Engineer: A phenylalanine at the end of one target helix meets two helices of my 63-residue minibinder. The target is 3-hydroxyisobutyrate dehydrogenase from Coriobacteriales, possibly just one domain of it.

Target: MDKETLAYTASKVDEILAAPSASEDTKSFARAWKSAVTNGDDVDKATDTFLDAISEHRTTIDDLIAFAGSDVGKQVFGEEGANAMVAHSKKRKEAGAMFCDCAACRPCHELLHKFGREKADVYL

Starting binder: QTFKERAREIARLLARKKGDDFYFEAAHAFFPIVREYKKNNGDYNDPDFKEMAKAFRRIIKEQ

Co-folded model of the target and the binder:
Amino acid sequence: MDKETLAYTASKVDEILAAPSASEDTKSFARAWKSAVTNGDDVDKATDTFLDAISEHRTTIDDLIAFAGSDVGKQVFGEEGANAMVAHSKKRKEAGAMFCDCAACRPCHELLHKFGREKADVYL
Amino acid sequence: QTFKERAREIARLLARKKGDDFYFEAAHAFFPIVREYKKNNGDYNDPDFKEMAKAFRRIIKEQ
């Protein structure tokens, strides 16, 4: 891994760790990557492991639509907010988006795109 | 960091947003932590969850 790609990856990992919306699983994956880099482990292998993990834990747009439209989603966001989210997500799904892009998810998608594992237009 | 603390941080970040951007960002930011709450056997009738939901609706209402 070249120096610039390593710096880019480290920057995105820091964004994930700072994101309040990042799940504990996702933060655990990010911490394992940082430890591998700090310990002088095989960075390319650690990066592949990390990318596999965040790819498997992506929130799909279908998951988001189902949640936002549920009674719990309406409780959390209000009926108007939930309806706006469902309508917007359906438009993005029709345009080809497959995944959520919140503050925790966006740096994950940017990494997956950087390493050729995801097209840039597959998330909201 | 607790569920409630994470929710407050997200609410502070979103307090500066307006209109469709707010609804979009709010739903996308909170869905993963609410999903995780349920995954960890969280109870949607729990007072802590209801307090978080009430705080979000208040912010949304004032938009």
């Amino acid at each position: 891994m070249d120096k610039e790609t390593l710096a880019y990856t480290a920057s995105k990992v820091d964004e994930i760790l700072a994101a309040p919306s990042a799940s504990e699983d996702t933060k655990s994956f990010a911490r394992a990557w940082k430890s591998a880099v700090t310990n002088g482990d095989d960075v390319d292998k650690a990066t592949d492991t990390f990318l596999d993990a965040i790819s498997e834990h992506r929130t799909t747009i279908d998951d988001l639509i189902a949640f936002a439209g549920s009674d719990v989603g309406k409780q959390v966001f209000g009926e108007e907010g939930a309806n706006a989210m469902v309508a917007h997500s359906k438009k993005r799904k029709e345009a080809g988006a497959m995944f959520c892009d919140c503050a925790a998810c966006r740096p994950c998608h940017e990494l997956l795109h950087k390493f050729g594992r995801e097209k840039a237009d597959v998330y909201l | 960091q607790t569920f409630k603390e994470r929710a407050r941080e997200i609410a502070r970040l979103l307090a500066r947003k307006k209109g469709d951007d707010f609804y979009f960002e709010a739903a996308h930011a909170f869905f993963p932590i609410v999903r995780e709450y349920k995954k960890n056997n969280g109870d949607y009738n729990d007072p802590d969850f209801k307090e978080m939901a009430k705080a979000f609706r208040r912010i949304i209402k004032e938009q």

Analyst: That is the target's F77. The binder's second helix also lies against target L64, F67 and the loop around C102, while its first covers target P20. All structures and binding changes here are computed, not measured. Each variant is compared with the template, the best design so far.

Engineer: What's the likely effect of P32->N?

Analyst: Likely a gain in binding. The proline, in the binder's second helix, only grazes target S21, whereas asparagine hydrogen-bonds to that residue's backbone. Binder F30 also reaches target V76. Removing a mid-helix proline may help alongside the new bond. This becomes the template.

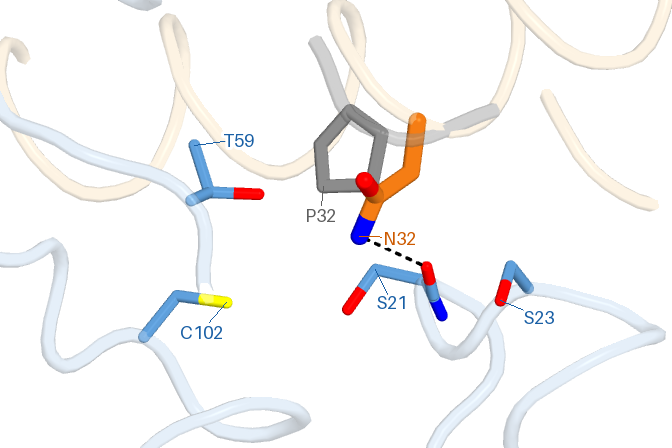
P32->N near target S21, S23, T59 and C102, with the old side chain gray, the new one orange and target residues blue. The close-ups each come from a single predicted structure, whose polar contacts are dashed; the text follows the consensus of the predictions, so the two can differ.

Engineer: I'm deciding whether to order A27->M + K61->H. Does it bind better or worse than the template?

Analyst: Better, by prediction. Alanine in the second helix touches only target M85, but methionine extends among L64, F67, A68 and F77 too, plausibly filling a hydrophobic pocket. In the third helix, histidine hydrogen-bonds to the target's V76 backbone, where lysine has no lasting contact. Either could be responsible, and both are kept.

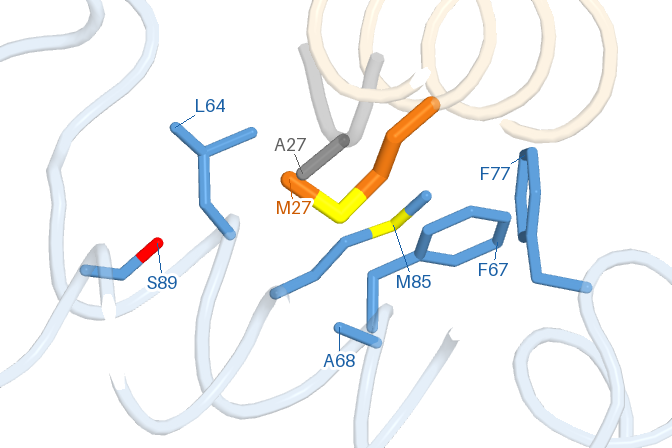
A27->M with target L64, F67, A68, F77, M85 and S89.

Engineer: Does E25->W + R35->Q improve complementarity?

Analyst: No, predicted binding worsens. Binder E25 hydrogen-bonds to target S21 and the A103 backbone, while tryptophan merely brushes D101, C102 and R106. Farther along the second helix, glutamine loses the arginine's hydrogen bond to target H57. The binder also shifts. Losing polar anchors may explain it, and the template stays.

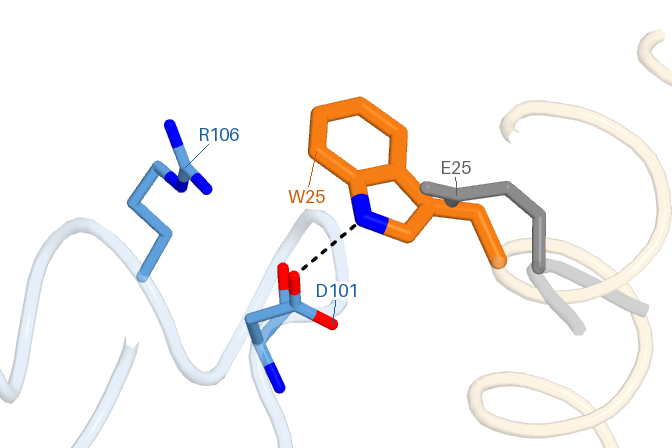
E25->W near target D101 and R106, with the old binder laid onto the new pose.

Engineer: What should I expect from Y23->G + E25->D?

Analyst: Likely no real change. Glycine gives up most of the tyrosine's contact with target M85. Aspartate keeps the hydrogen bond to the target's A103 backbone but loses the one to S21, and binder F56 picks up target F77. The changes may be harmless or may cancel out. Neither is kept.

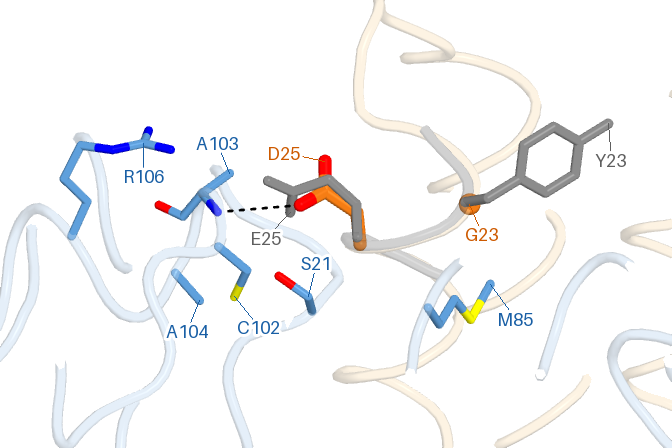
E25->D and Y23->G with target S21, M85, C102, A103, A104 and R106.

Engineer: Would I10->H + F56->Y bind better or worse?

Analyst: Worse; modelled binding drops. Histidine in the first helix still meets target P20, but tyrosine in the third loses the phenylalanine's hold on target V76. Binder L14 and M27 also lose target P20 and F67, respectively. More polar side chains may suit these greasy surfaces less well, though I can't divide the blame. The template stands.

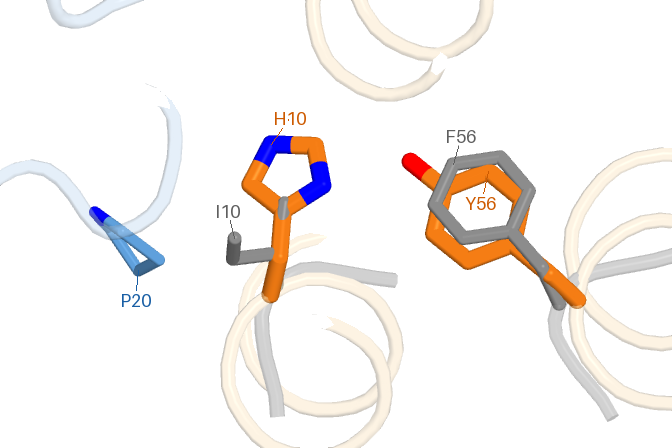
F56->Y and I10->H with target P20, the old binder laid onto the new pose.

Engineer: Does K17->Q make for a better fit?

Analyst: Yes, predicted binding improves. The lysine in the first helix only skims target A18 and P20, while glutamine settles against P20. A shorter, uncharged side chain probably lies more comfortably on the proline ring. It joins the template.

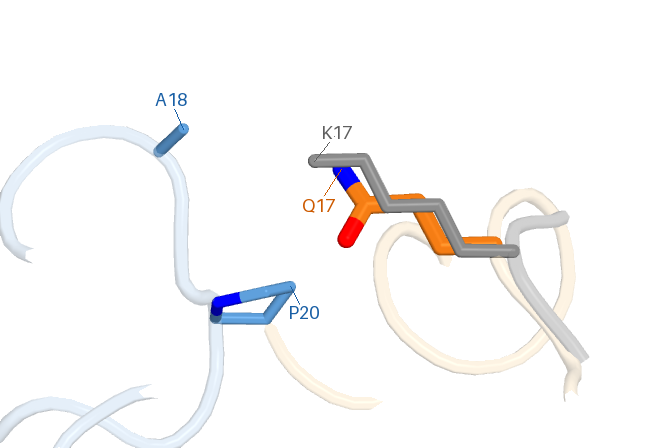
K17->Q beside target A18 and P20.

Engineer: What is E25->I + A26->M likely to do?

Analyst: Likely weaken binding. Isoleucine touches target C102 but cannot make the glutamate's hydrogen bonds. Binder A26 rests on target F77, and methionine finds no stable contact in its place. The binder moves, with its L14 and Q17 leaving target P20. Lost polarity, added bulk or both could be the cause, and neither change is kept.

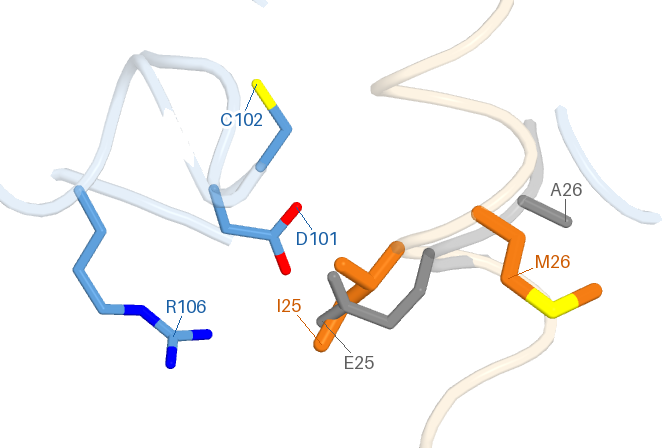
E25->I and A26->M near target D101, C102 and R106, with the old binder laid onto the new pose.

Engineer: If I order F31->W, do I get a better or worse binder?

Analyst: Much worse, by prediction. Binder F31, midway along the second helix, lies against target T59, D63 and F67. Tryptophan keeps the latter two and loses T59. That seems too little for so large a drop, so I suspect the bigger ring fits poorly. Phenylalanine stays.

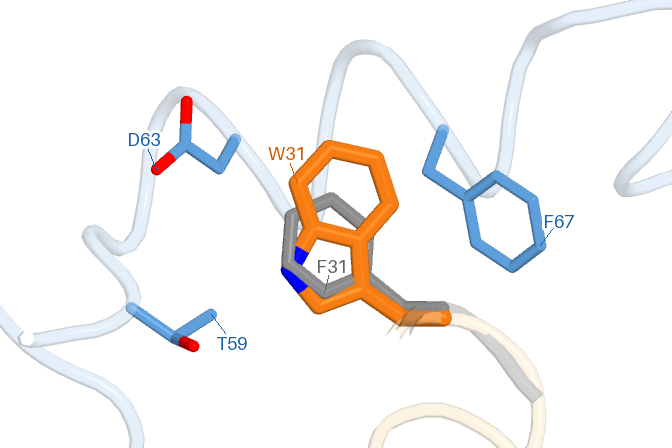
F31->W with target T59, D63 and F67.

Engineer: Does F24->V improve the fit?

Analyst: No, computed binding worsens. Binder F24, early in the second helix, spans target L64, H88, C100 and C102. Valine makes only glancing contacts there, and binder R35 loses its hydrogen bond to target H57. The small side chain presumably leaves the hollow underfilled. The template is unchanged.

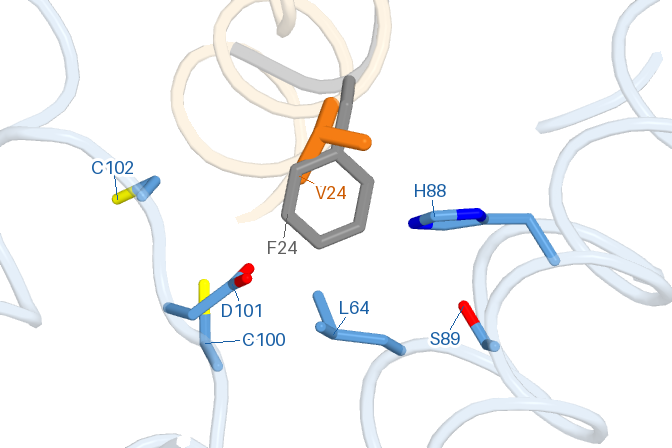
F24->V with target L64, H88, S89, C100, D101 and C102.

Engineer: What's the likely effect of Y44->F + I60->Y?

Analyst: Likely a large loss. In the binder loop, phenylalanine touches target V72 just as tyrosine does. In the third helix, isoleucine lightly touches target F77, while its replacement reaches G81. The binder shifts, and its L14 and Q17 come off target P20. Bulk at position 60 is my suspect, but it isn't tested alone. Neither is kept.

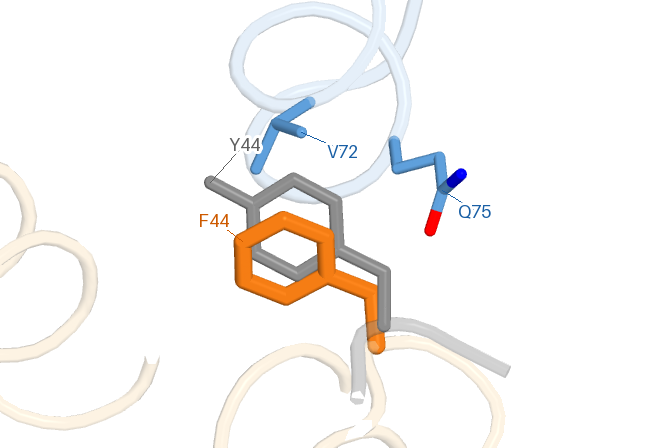
Y44->F near target V72 and Q75, with the old binder laid onto the new pose.

Engineer: Is E25->D + Y44->E better or worse than the template?

Analyst: Better; predicted binding improves. Aspartate again keeps just the hydrogen bond to the target's A103 backbone, and glutamate largely lets go of target V72. The new contacts lie elsewhere: binder D21 forms a salt bridge with target R106, Q17 bonds to the target's A18 backbone, and F30 reaches target V72. Neither change alone can take the credit, and both carry forward.

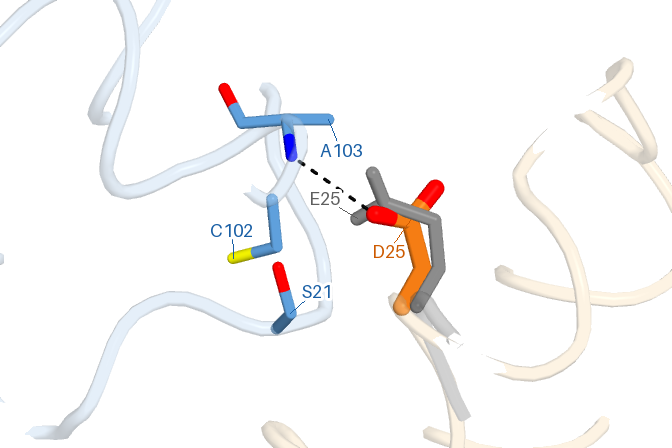
E25->D with target S21, C102 and A103.

Engineer: Does Y23->W + H28->V improve complementarity?

Analyst: Yes, modelled binding improves. At binder position 23, the ring moves from target M85 to F77. At 28, valine gives up the histidine's hydrogen bond to target T59, keeps C100 and C102, and adds S21 and L64. Binder F30 and F31 gain target F77 and L64, respectively. Closer hydrophobic packing along the second helix may explain it. The pair enters the template.

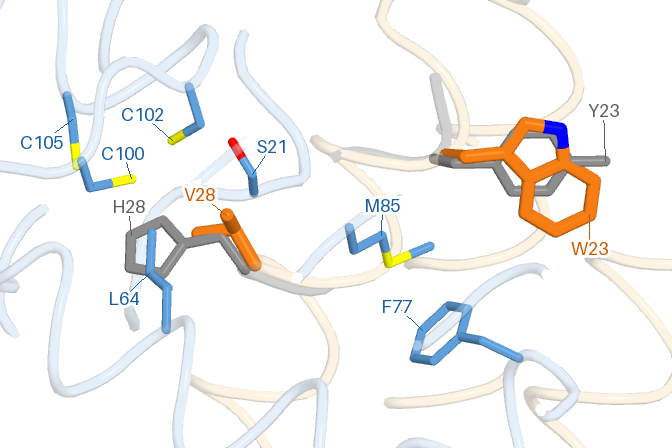
H28->V and Y23->W with target S21, L64, F77, M85, C100, C102 and C105.

Engineer: What would W23->P probably do?

Analyst: Likely cost binding. Proline hardly reaches target F77, which the tryptophan covers. Binder F56 and H61 lose F77 too, and H61 loses its bond to the target's V76 backbone. Since glycine is tolerated here in an earlier pair, the trouble may be more than lost size, perhaps proline's rigid backbone. Tryptophan stays.

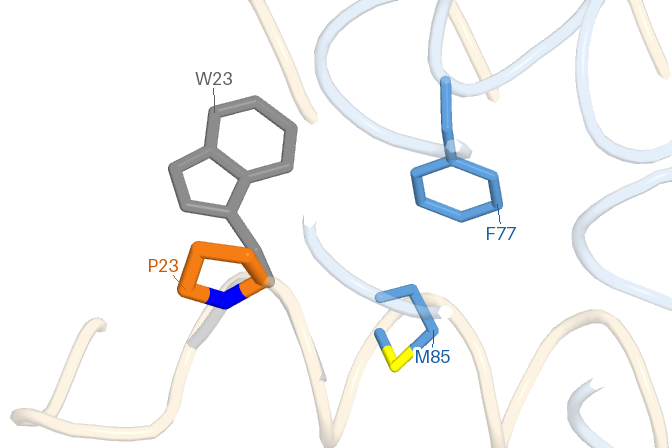
W23->P beside target F77 and M85.

Engineer: Would ordering D21->S get me better or worse binding?

Analyst: Neither, it's predicted to be about the same. Serine in this binder loop loses the salt bridge to target R106 and makes no lasting contact instead. That bridge apparently adds little, perhaps because water competes for it. The template keeps aspartate.

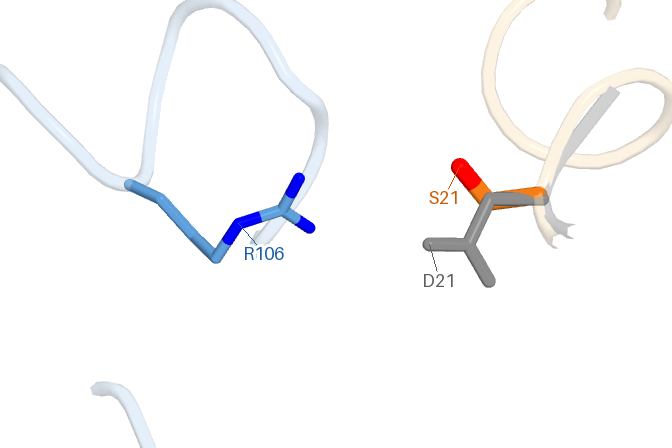
D21->S near target R106.

Engineer: Does F24->V + F31->W fit the target better?

Analyst: No, predicted binding worsens. Valine touches target M85 and C102 but loses the ring's contacts with L64 and H88. Tryptophan holds target T59, D63 and F67 but loses L64, as does binder V28. Shrinking one side chain evidently doesn't make up for enlarging the other. The contacts don't explain why this drop is milder than for F31->W on an earlier template. Both phenylalanines remain.

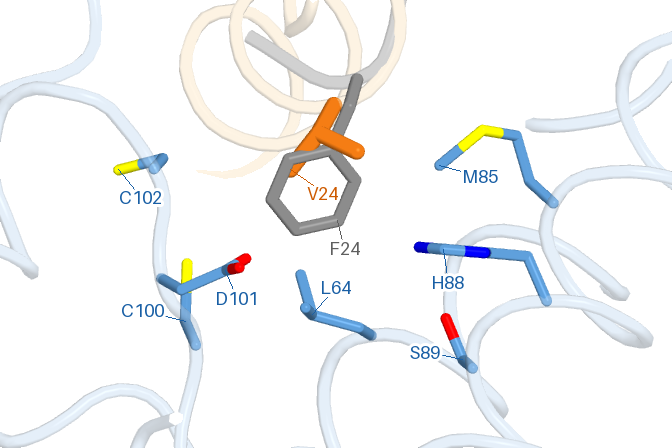
F24->V with target L64, M85, H88, S89, C100, D101 and C102.

Engineer: What's the likely effect of K39->R?

Analyst: Likely no real change. Late in the second helix, either side chain forms a salt bridge with the target's D25, so they seem interchangeable. Binder E36 no longer sits close to that like charge, without evident benefit. Lysine stays.

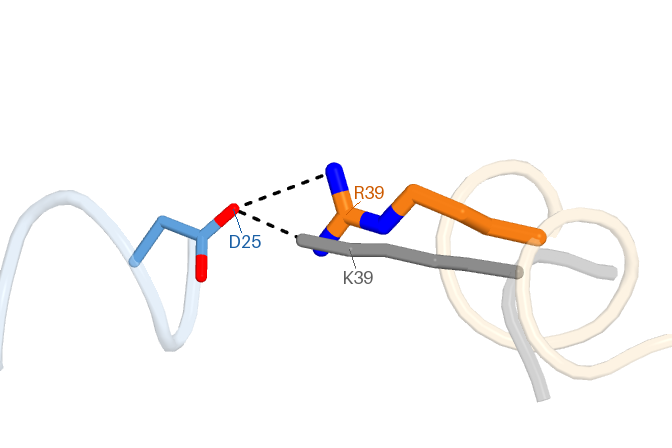
K39->R beside target D25.

Engineer: Is I10->K a better or worse binder to order?

Analyst: Neither; predicted binding is about level. Isoleucine rests on target P20. Lysine instead hydrogen-bonds to the target's P20 and A22 backbones and pairs with its E24, but also approaches its positive K27. Repulsion and lost packing may offset the new bonds. The template stands.

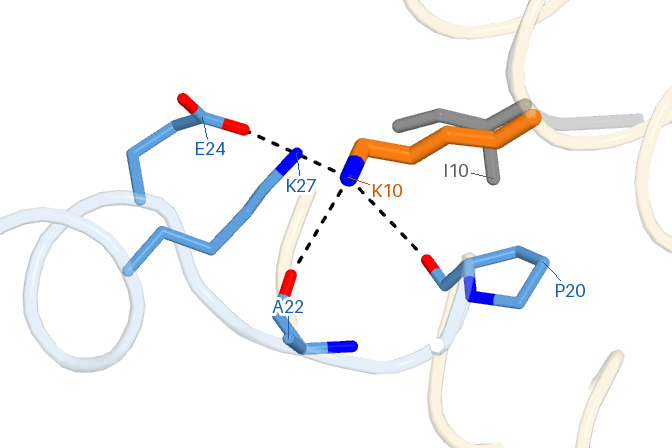
I10->K with target P20, A22, E24 and K27.

Engineer: Does A26->I improve the fit?

Analyst: No, predicted binding falls sharply. Isoleucine presses on target F77, which alanine only brushes in this template, but binder F56 and H61 lose their own contact with that ring. The branched side chain probably crowds a spot the third helix needs, consistent with the earlier loss involving methionine here. Alanine stays.

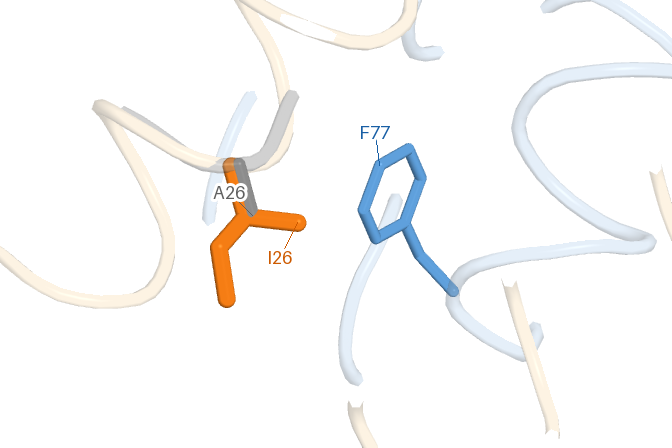
A26->I beside target F77.

Engineer: Which design is best overall?

Analyst: The current template, predicted to bind far better than the start, with a confidently modelled interface. It carries K17->Q + Y23->W + E25->D + A27->M + H28->V + P32->N + Y44->E + K61->H.

Final binder: QTFKERAREIARLLARQKGDDFWFDAMVAFFNIVREYKKNNGDENDPDFKEMAKAFRRIIHEQ

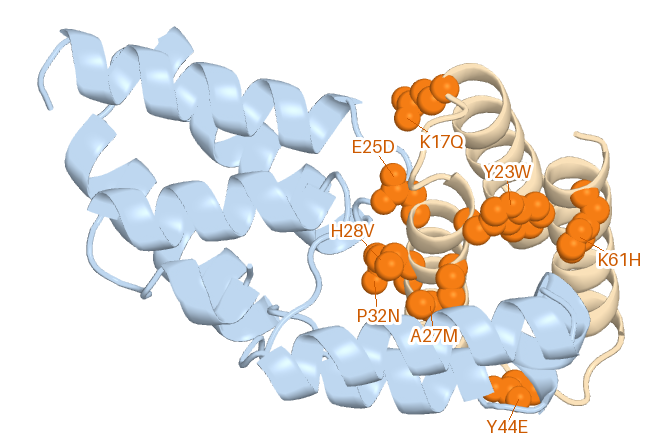
The whole final complex, with the target pale blue, the binder pale orange and side chains that differ from the start as orange spheres.

Engineer: So what does this target want from a binder?

Analyst: The predictions favor a closely fitted hydrophobic face on the second helix. That means phenylalanine at binder positions 24 and 31, on either side of target L64, and a small alanine at 26. Binder M27 and V28 extend that face, while W23, F30, F56, I60 and H61 gather around target F77, though the changes at 23, 27, 28 and 61 gain only in pairs.

Around that core, the predictions favor asparagine at binder 32 for the target's S21 backbone, an acidic residue at 25 for its A103 backbone, and glutamine at 17 against its P20. Changing the peripheral salt bridges makes little difference. They disfavor valine at binder 24, tryptophan at 31, proline at 23 or 32 and extra bulk at 26. Less certainly, they also disfavor hydrophobic residues at 25 and tyrosine at 56 or 60.